# Fitting a nanobody to the helices of a rubrerythrin-domain protein

How can a binder's loops grip a helical surface where greasy side chains lie among charged and polar ones? They must cover the nonpolar patches without stranding nearby charges and hydroxyl groups away from water or a partner. That is the problem posed by this target, a bacterial rubrerythrin diiron-binding domain-containing protein.

Target sequence: MSQEFNADQVFGIGVEIEKNGKEFYTAAAQSSAGQSIKTTLEELAKWEDQHIAIFSNLRKNLPATAAQDNTYDPNNEITLYLKAAADNHVFIKNKDPRALAKVCDTPIEVIGIAMNFEKDSVVFYSAMRNAIPAELGKSDIEKLIDEELKHIVILTKILGGLKGKQ

Starting nanobody: QVQLQESGGGLVQAGGSLRLSCAASGIDIFYHEVAWYRQTPGKQRERIAIILLTGRKEYVDSVKGRFTISRDDAKNTMYLQMNSLIPEDTAVYYCNLLLDVDEDPLDFWGRGTQVTVSS

Predicted complex (target, then binder):
Amino acid sequence: MSQEFNADQVFGIGVEIEKNGKEFYTAAAQSSAGQSIKTTLEELAKWEDQHIAIFSNLRKNLPATAAQDNTYDPNNEITLYLKAAADNHVFIKNKDPRALAKVCDTPIEVIGIAMNFEKDSVVFYSAMRNAIPAELGKSDIEKLIDEELKHIVILTKILGGLKGKQ
Amino acid sequence: QVQLQESGGGLVQAGGSLRLSCAASGIDIFYHEVAWYRQTPGKQRERIAIILLTGRKEYVDSVKGRFTISRDDAKNTMYLQMNSLIPEDTAVYYCNLLLDVDEDPLDFWGRGTQVTVSS
Repeated sequence: MSQEFNADQVFGIGVEIEKNGKEFYTAAAQSSAGQSIKTTLEELAKWEDQHIAIFSNLRKNLPATAAQDNTYDPNNEITLYLKAAADNHVFIKNKDPRALAKVCDTPIEVIGIAMNFEKDSVVFYSAMRNAIPAELGKSDIEKLIDEELKHIVILTKILGGLKGKQ
Repeated sequence: QVQLQESGGGLVQAGGSLRLSCAASGIDIFYHEVAWYRQTPGKQRERIAIILLTGRKEYVDSVKGRFTISRDDAKNTMYLQMNSLIPEDTAVYYCNLLLDVDEDPLDFWGRGTQVTVSS
């Protein structure tokens, strides 16, 4: 039998990912190398609150039938893409983001994990966008993807500075 | 060699506007927060505007709503649009980058550009 995802489960994974991302950024800010990085990580953590709210509202507003409905996927491709993206997400594989931040030896390692979080989220949310009907929040998912791409730009700037780029 | 070159200052009547430019060379401003400072004789240089790594802009209260900082990373240049100028804005204006991800500016400064606001 094929394993299937429904919209409630998928949005719930989104909530879990963003909560773990917030906890990671908060812990990383506490150990940051300087005030500019600390302030930036704190702002990234605050932005995750908006993402948590988006997924929570999408779950809350699901009609009862949509929460039970499976994606129609006769070749099981959408389900496979969602499972692969979720299983490989850094905050699905590692459910203790504060511990993960604390075991890093350098700021470069911390920012590397943050970069993986943002990239993994873009991959998972892209699979989610392709699976979700327009009326169930596809435009909200597209906004989330755009915002995660902006976070990647911010992290690229931090990483370049830490590596001494000029 | 890193260089910062400010321009666009001058004499302007109160209520007028000026646009300052700062061209950077020898360093890629993409990786840095960018800021404008001003200095009057006998006082320490004051940071008046900054663009943070997140793109958020912050201003000191005395210029908020009147000045706008911006950047054009493709041109390696930052700007300060100054509107509704008052005589208290008379100063030498300097740009700088914050080194690494700390809020400390580079060890050196450009020549600055003089802004003089007549009443």

Every structure and outcome here is computed, and none has been tested in the laboratory. Residues are numbered sequentially along each chain, not by an antibody scheme.

Each trial makes one or more swaps in the binding loops (CDR1, CDR2 and CDR3) of the baseline, the best nanobody so far, and is judged against it.

## Trial 1: Leu53→Gly, Arg56→Lys, Asp100→Ser

What happens when CDR2 trades leucine for glycine and arginine for lysine, while a CDR3 aspartate becomes serine?

Result: A large predicted loss, so the baseline stays. Arg56 starts in a salt bridge with target Glu43, Leu53 grazes target residues including Thr40 and Ile158, and Asp100 brushes target Gly161. The variant cannot be placed reliably, and no single swap can be blamed.

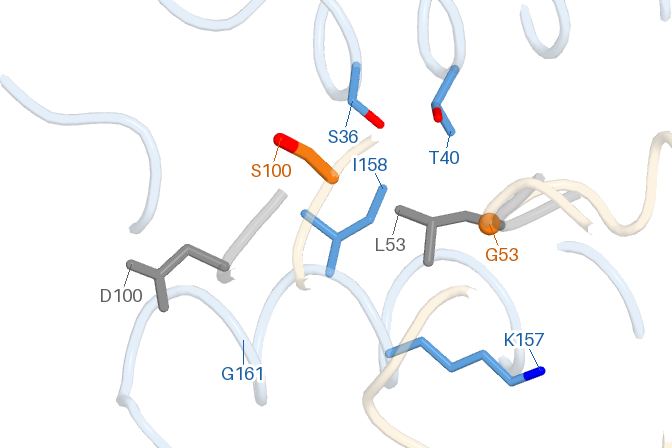
Leu53→Gly and Asp100→Ser, with old side chains in gray, new in orange, and target Ser36, Thr40, Lys157, Ile158 and Gly161 in blue. Throughout, dashed lines are the polar contacts of just the one model drawn; the discussion ignores those that don't recur across predictions.

## Trial 2: Leu53→Asn

How does a polar amide compare with this CDR2 leucine?

Result: Predicted binding is about the same, and leucine stays. Asn53 rests against target Ile158, replacing several glancing contacts. This suggests that the position does not require a hydrophobic side chain.

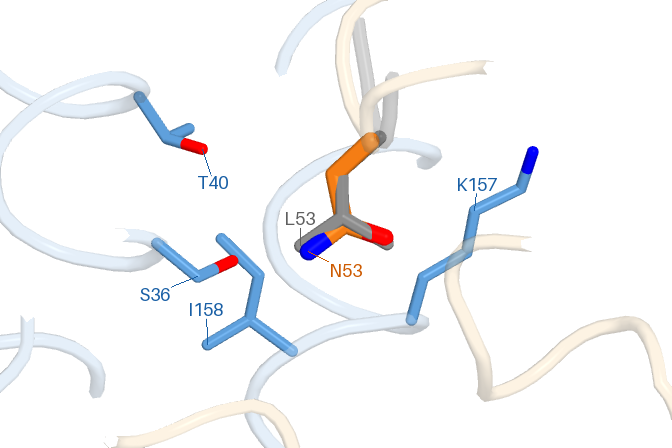
Leu53→Asn beside target Ser36, Thr40, Lys157 and Ile158.

## Trial 3: Glu58→Phe

What if an aromatic ring replaces an acid in CDR2?

Result: The nanobody is less likely to bind, by the model, and the swap is dropped. Glu58 has no consistent partner on the target, and the variant's placement is uncertain, so contacts do not explain the loss.

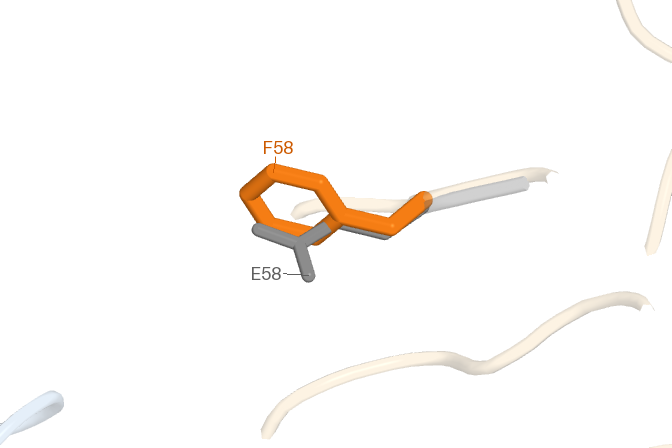
Glu58→Phe, with no target residue near enough to draw.

## Trial 4: Tyr31→Lys, Thr54→Ile, Glu103→Ser

What comes of one swap in each of the three loops?

Result: The set is computed to be strongly unfavorable and is discarded. In the baseline, Tyr31 lies against target Lys157, Gly160 and Lys165; Thr54 against target Thr40, Glu43, Trp47 and Ile154; and Glu103 against target Gln35 and Ser36. The variant has no dependable binding position. Lys31 might be repelled by the target's lysines, but its effect is not isolated.

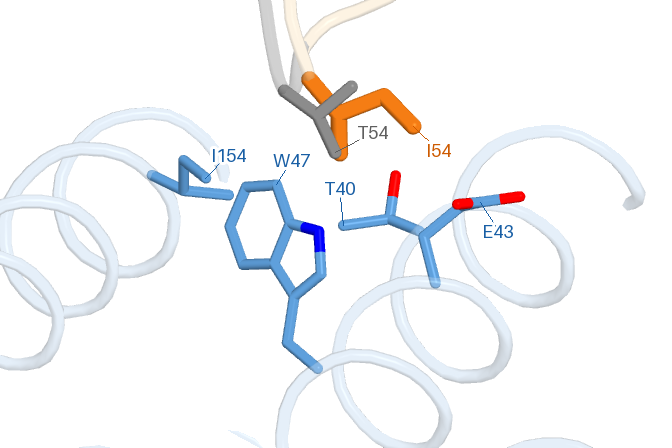
Thr54→Ile among target Thr40, Glu43, Trp47 and Ile154.

## Trial 5: Thr54→Tyr, Val101→Leu, Glu103→Gln

How does a CDR2 tyrosine fare alongside leucine and glutamine in CDR3?

Result: The prediction hardly moves, and the baseline holds. Tyr54 keeps three of threonine's neighbors but exchanges target Trp47 for Thr39, and the binder's Arg56 loses its salt bridge. Leu101 fits more closely than valine, meeting target Gly34 and Ile37 and forming a backbone hydrogen bond with Gln35. Gln103 only skims target Ser36. Gains and losses may cancel.

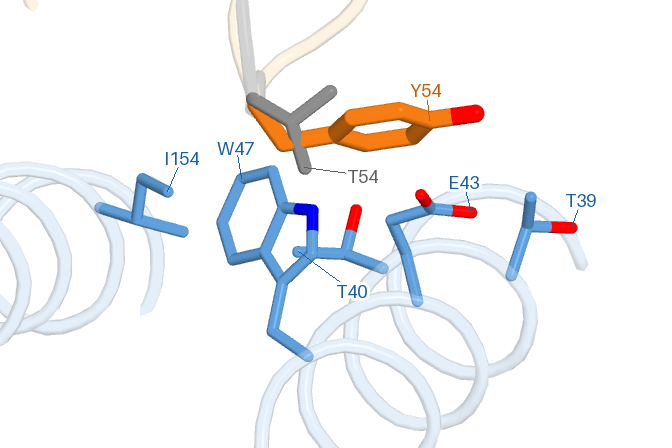
Thr54→Tyr with target Thr39, Thr40, Glu43, Trp47 and Ile154.

## Trial 6: His32→Phe, Arg56→Thr, Glu58→Phe

What follows when CDR1 takes a phenylalanine and CDR2 gives up two charges?

Result: A large predicted gain, and all three swaps enter the baseline. Thr56 hydrogen-bonds to target Glu43 in place of arginine's salt bridge. His32 had brushed target Lys165, but neither new phenylalanine makes a lasting contact.

The nanobody also shifts, bringing its Leu99 onto target Gly161 and Lys165 and its Asp100 onto target Gly34, while its Glu103 leaves target Ser36. This reseating may explain the gain. No one swap can be credited, and Glu58→Phe alone is a predicted loss in trial 3.

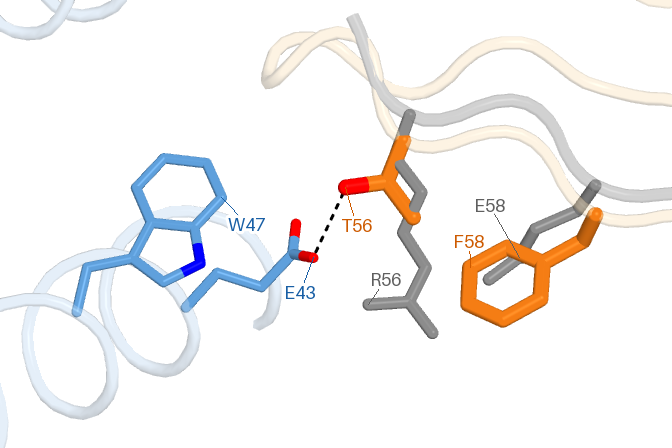
Arg56→Thr and Glu58→Phe with target Glu43 and Trp47.

## Trial 7: Leu98→Ile

Does it matter where this CDR3 side chain branches?

Result: The swap is computed to be neutral and is not kept. Both isomers barely reach target Ser36, so the interface has little to tell them apart.

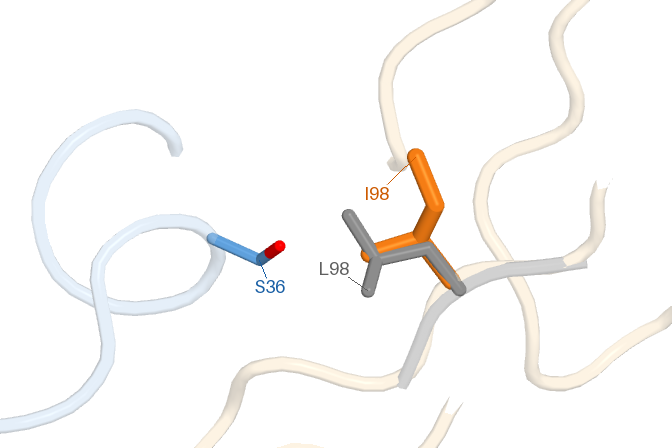
Leu98→Ile near target Ser36.

## Trial 8: Glu103→Ile

What if a CDR3 acid becomes hydrophobic?

Result: The design is about as likely to bind, by the model, and glutamate stays. Glu103 rests on target Ala33, whereas isoleucine finds no regular partner. The binder's Tyr31 gains target Lys165 and Gln166, and its Phe32 also reaches Gln166. Meanwhile its Leu99 and Asp102 release Lys165, breaking a salt bridge, in what appears to be an even trade.

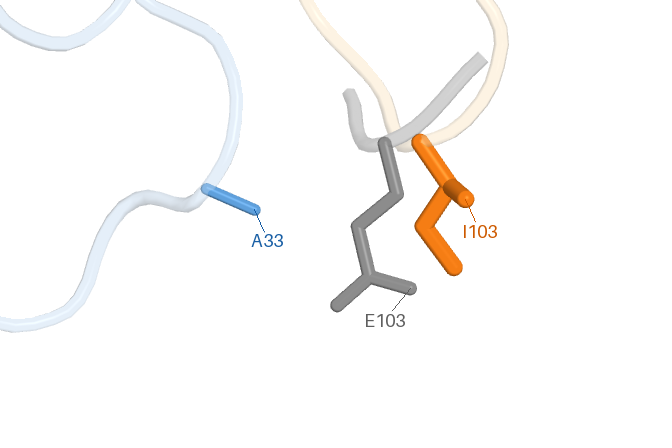
Glu103→Ile near target Ala33.

## Trial 9: Val101→Tyr

How does a large aromatic residue compare with this CDR3 valine?

Result: It is computed to be unfavorable, so valine remains. Val101 nestles against target Ile37, Ile158 and Leu162, a nonpolar cluster. Tyrosine exchanges Ile158 for Gly161, and the binder's Asp102 no longer packs against target Lys165. The bulky, polar-tipped ring probably suits the cluster less well than an aliphatic side chain.

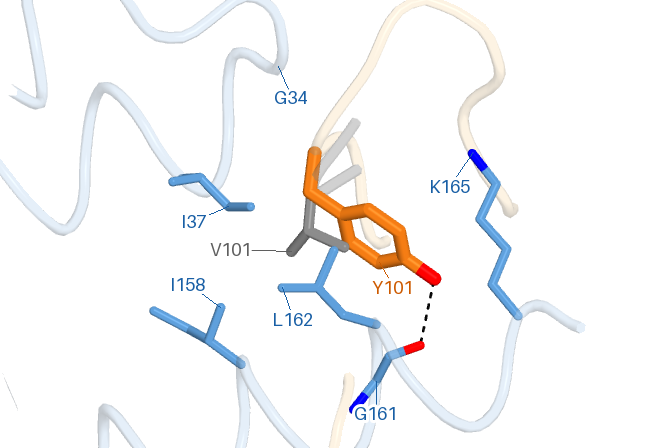
Val101→Tyr among target Gly34, Ile37, Ile158, Gly161, Leu162 and Lys165.

## Trial 10: Asp104→Glu

What does lengthening a CDR3 acid by one carbon do?

Result: There is no clear predicted change, and aspartate stays. Both residues hydrogen-bond to target Lys165 through their backbone, which plausibly makes side-chain length unimportant.

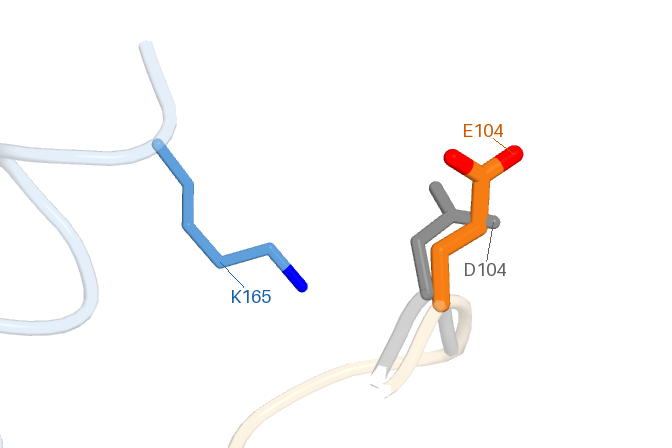
Asp104→Glu beside target Lys165.

## Trial 11: Asp102→Gly

What happens when this CDR3 side chain is removed?

Result: The nanobody is more likely to bind, by the model, and Gly102 joins the baseline. Aspartate's packing and salt bridge with target Lys165 give way to faint contacts with target Ala33 and Gly34. The binder's Leu99 and Asp104 also release Lys165, and its Glu103 leaves Ala33.

In CDR1, Tyr31 gains target Lys165 and Gln166, and Ile27 reaches Gln166 too. A similar exchange is neutral in trial 8, so these contacts are an incomplete explanation. Glycine's backbone freedom may help the loop settle.

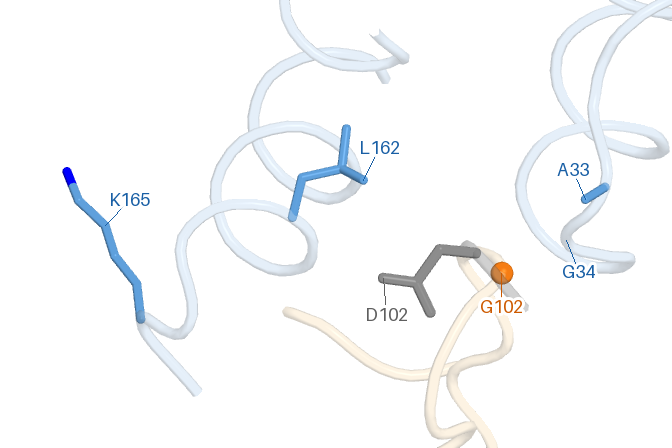
Asp102→Gly with target Ala33, Gly34, Leu162 and Lys165.

## Trial 12: Leu98→Tyr

What if this CDR3 leucine becomes aromatic?

Result: The swap is computed to be favorable and is carried forward. Tyrosine, like leucine, only grazes target Ser36, and the binder's Leu99 loses its contact with target Gly161. The contacts offer no reason for the gain.

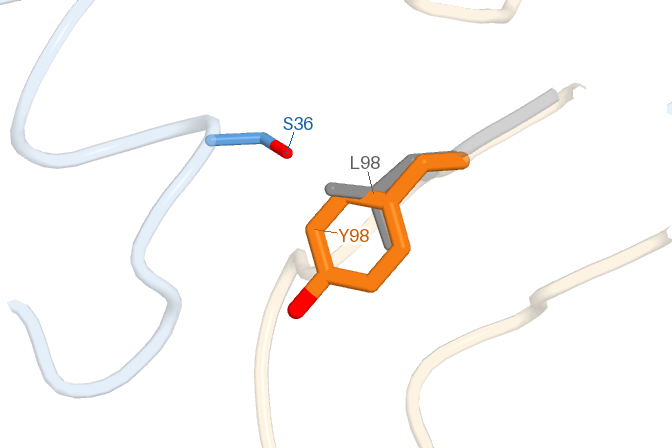
Leu98→Tyr near target Ser36.

## Trial 13: Ile27→Gly, Tyr98→Asp, Gly102→Arg

How does a CDR1 glycine combine with two new charges in CDR3?

Result: The design is far less likely to bind, by the model, and the baseline stands. Gly27 retains only a trace of isoleucine's packing on target Gln166, and Asp98 loses tyrosine's light touch on target Ser36. Arg102 reaches target Leu162, and the binder's Leu99 and Val101 gain target Gly161, yet these additions do not compensate. Two previously favorable swaps are overwritten, though each position's share of the loss is unknown.

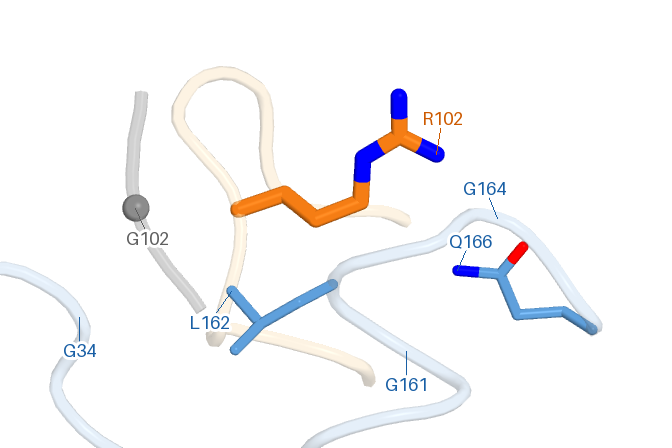
Gly102→Arg with target Gly34, Gly161, Leu162, Gly164 and Gln166.

## Trial 14: Thr54→Asn

What comes of exchanging one small polar residue for another in CDR2?

Result: A large predicted loss, so threonine stays. Thr54 fits against target Thr40, Glu43, Trp47 and Ile154 and hydrogen-bonds to Glu43. Asparagine keeps only Ile154, and the binder's Thr56 loses its own bond to Glu43. Broad contact with this patch seems to matter, since tyrosine preserves much of it in the neutral combination of trial 5.

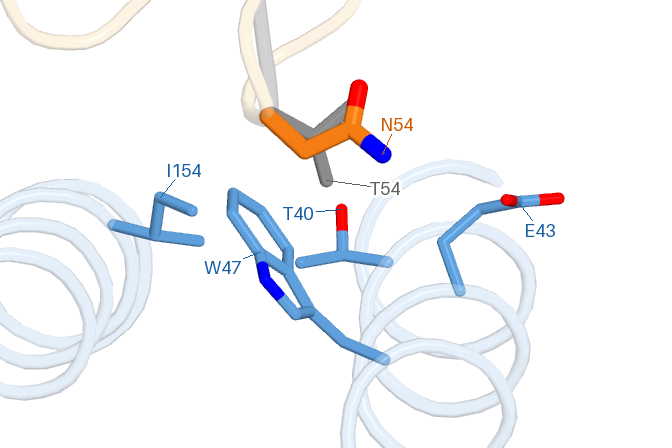
Thr54→Asn among target Thr40, Glu43, Trp47 and Ile154.

## Trial 15: Val101→Ile

What does one more carbon do at this CDR3 position?

Result: Predicted binding stays level, and valine is retained. In this baseline Val101 leans on target Leu162, while isoleucine also reaches target Ile37 and Gly161. Touching more of the target brings no evident benefit here.

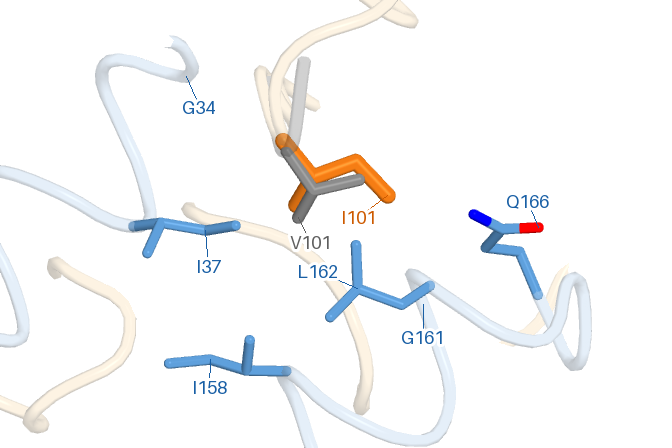
Val101→Ile among target Gly34, Ile37, Ile158, Gly161, Leu162 and Gln166.

## Which design comes out best?

The baseline from trial 12 carries His32→Phe, Arg56→Thr, Glu58→Phe, Leu98→Tyr and Asp102→Gly. By the model, it is far more likely to bind than the starting nanobody, and its interface is predicted with confidence.

Final sequence: QVQLQESGGGLVQAGGSLRLSCAASGIDIFYFEVAWYRQTPGKQRERIAIILLTGTKFYVDSVKGRFTISRDDAKNTMYLQMNSLIPEDTAVYYCNLYLDVGEDPLDFWGRGTQVTVSS

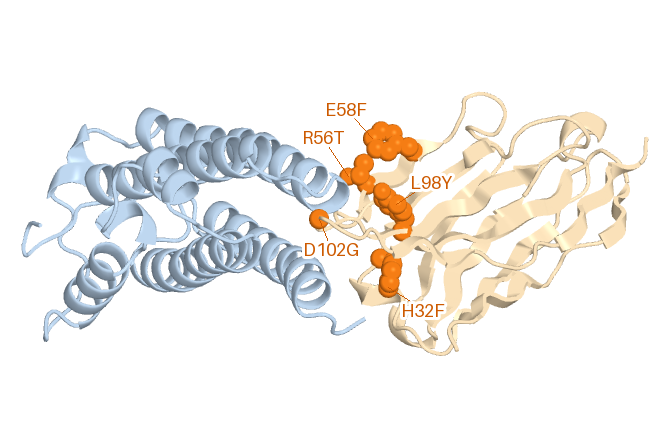
The final complex, with the target pale blue, the nanobody pale orange and side chains that differ from the start as orange spheres.

## What does this target want from a binder?

In CDR2, the predictions favor threonines at 54 and 56, both hydrogen-bonding to target Glu43. Thr54 offers a methyl group as well as a hydroxyl, which plausibly suits a patch where that acid adjoins Trp47 and Ile154.

CDR1 supplies large aromatic and nonpolar side chains, although none is tested alone. Phe30 covers target Val153, Thr156 and Lys157, Tyr31 covers target Lys157, Gly160, Lys165 and Gln166, and the binder's Ile27 and Phe32 also meet Gln166.

In CDR3, Asp100 forms backbone hydrogen bonds with target Gln35 and Ser36, while Leu99 and Leu106 rest on target Gln166. The predictions favor an aliphatic residue at 101 against target Leu162, glycine at 102 and tyrosine at 98, though the last two scarcely contact the target.

They disfavor asparagine at 54, tyrosine at 101, and the tested combinations that remove Tyr31 or Ile27. Salt bridges need not be preserved at all costs, as those from binder positions 56 and 102 both disappear in predicted gains.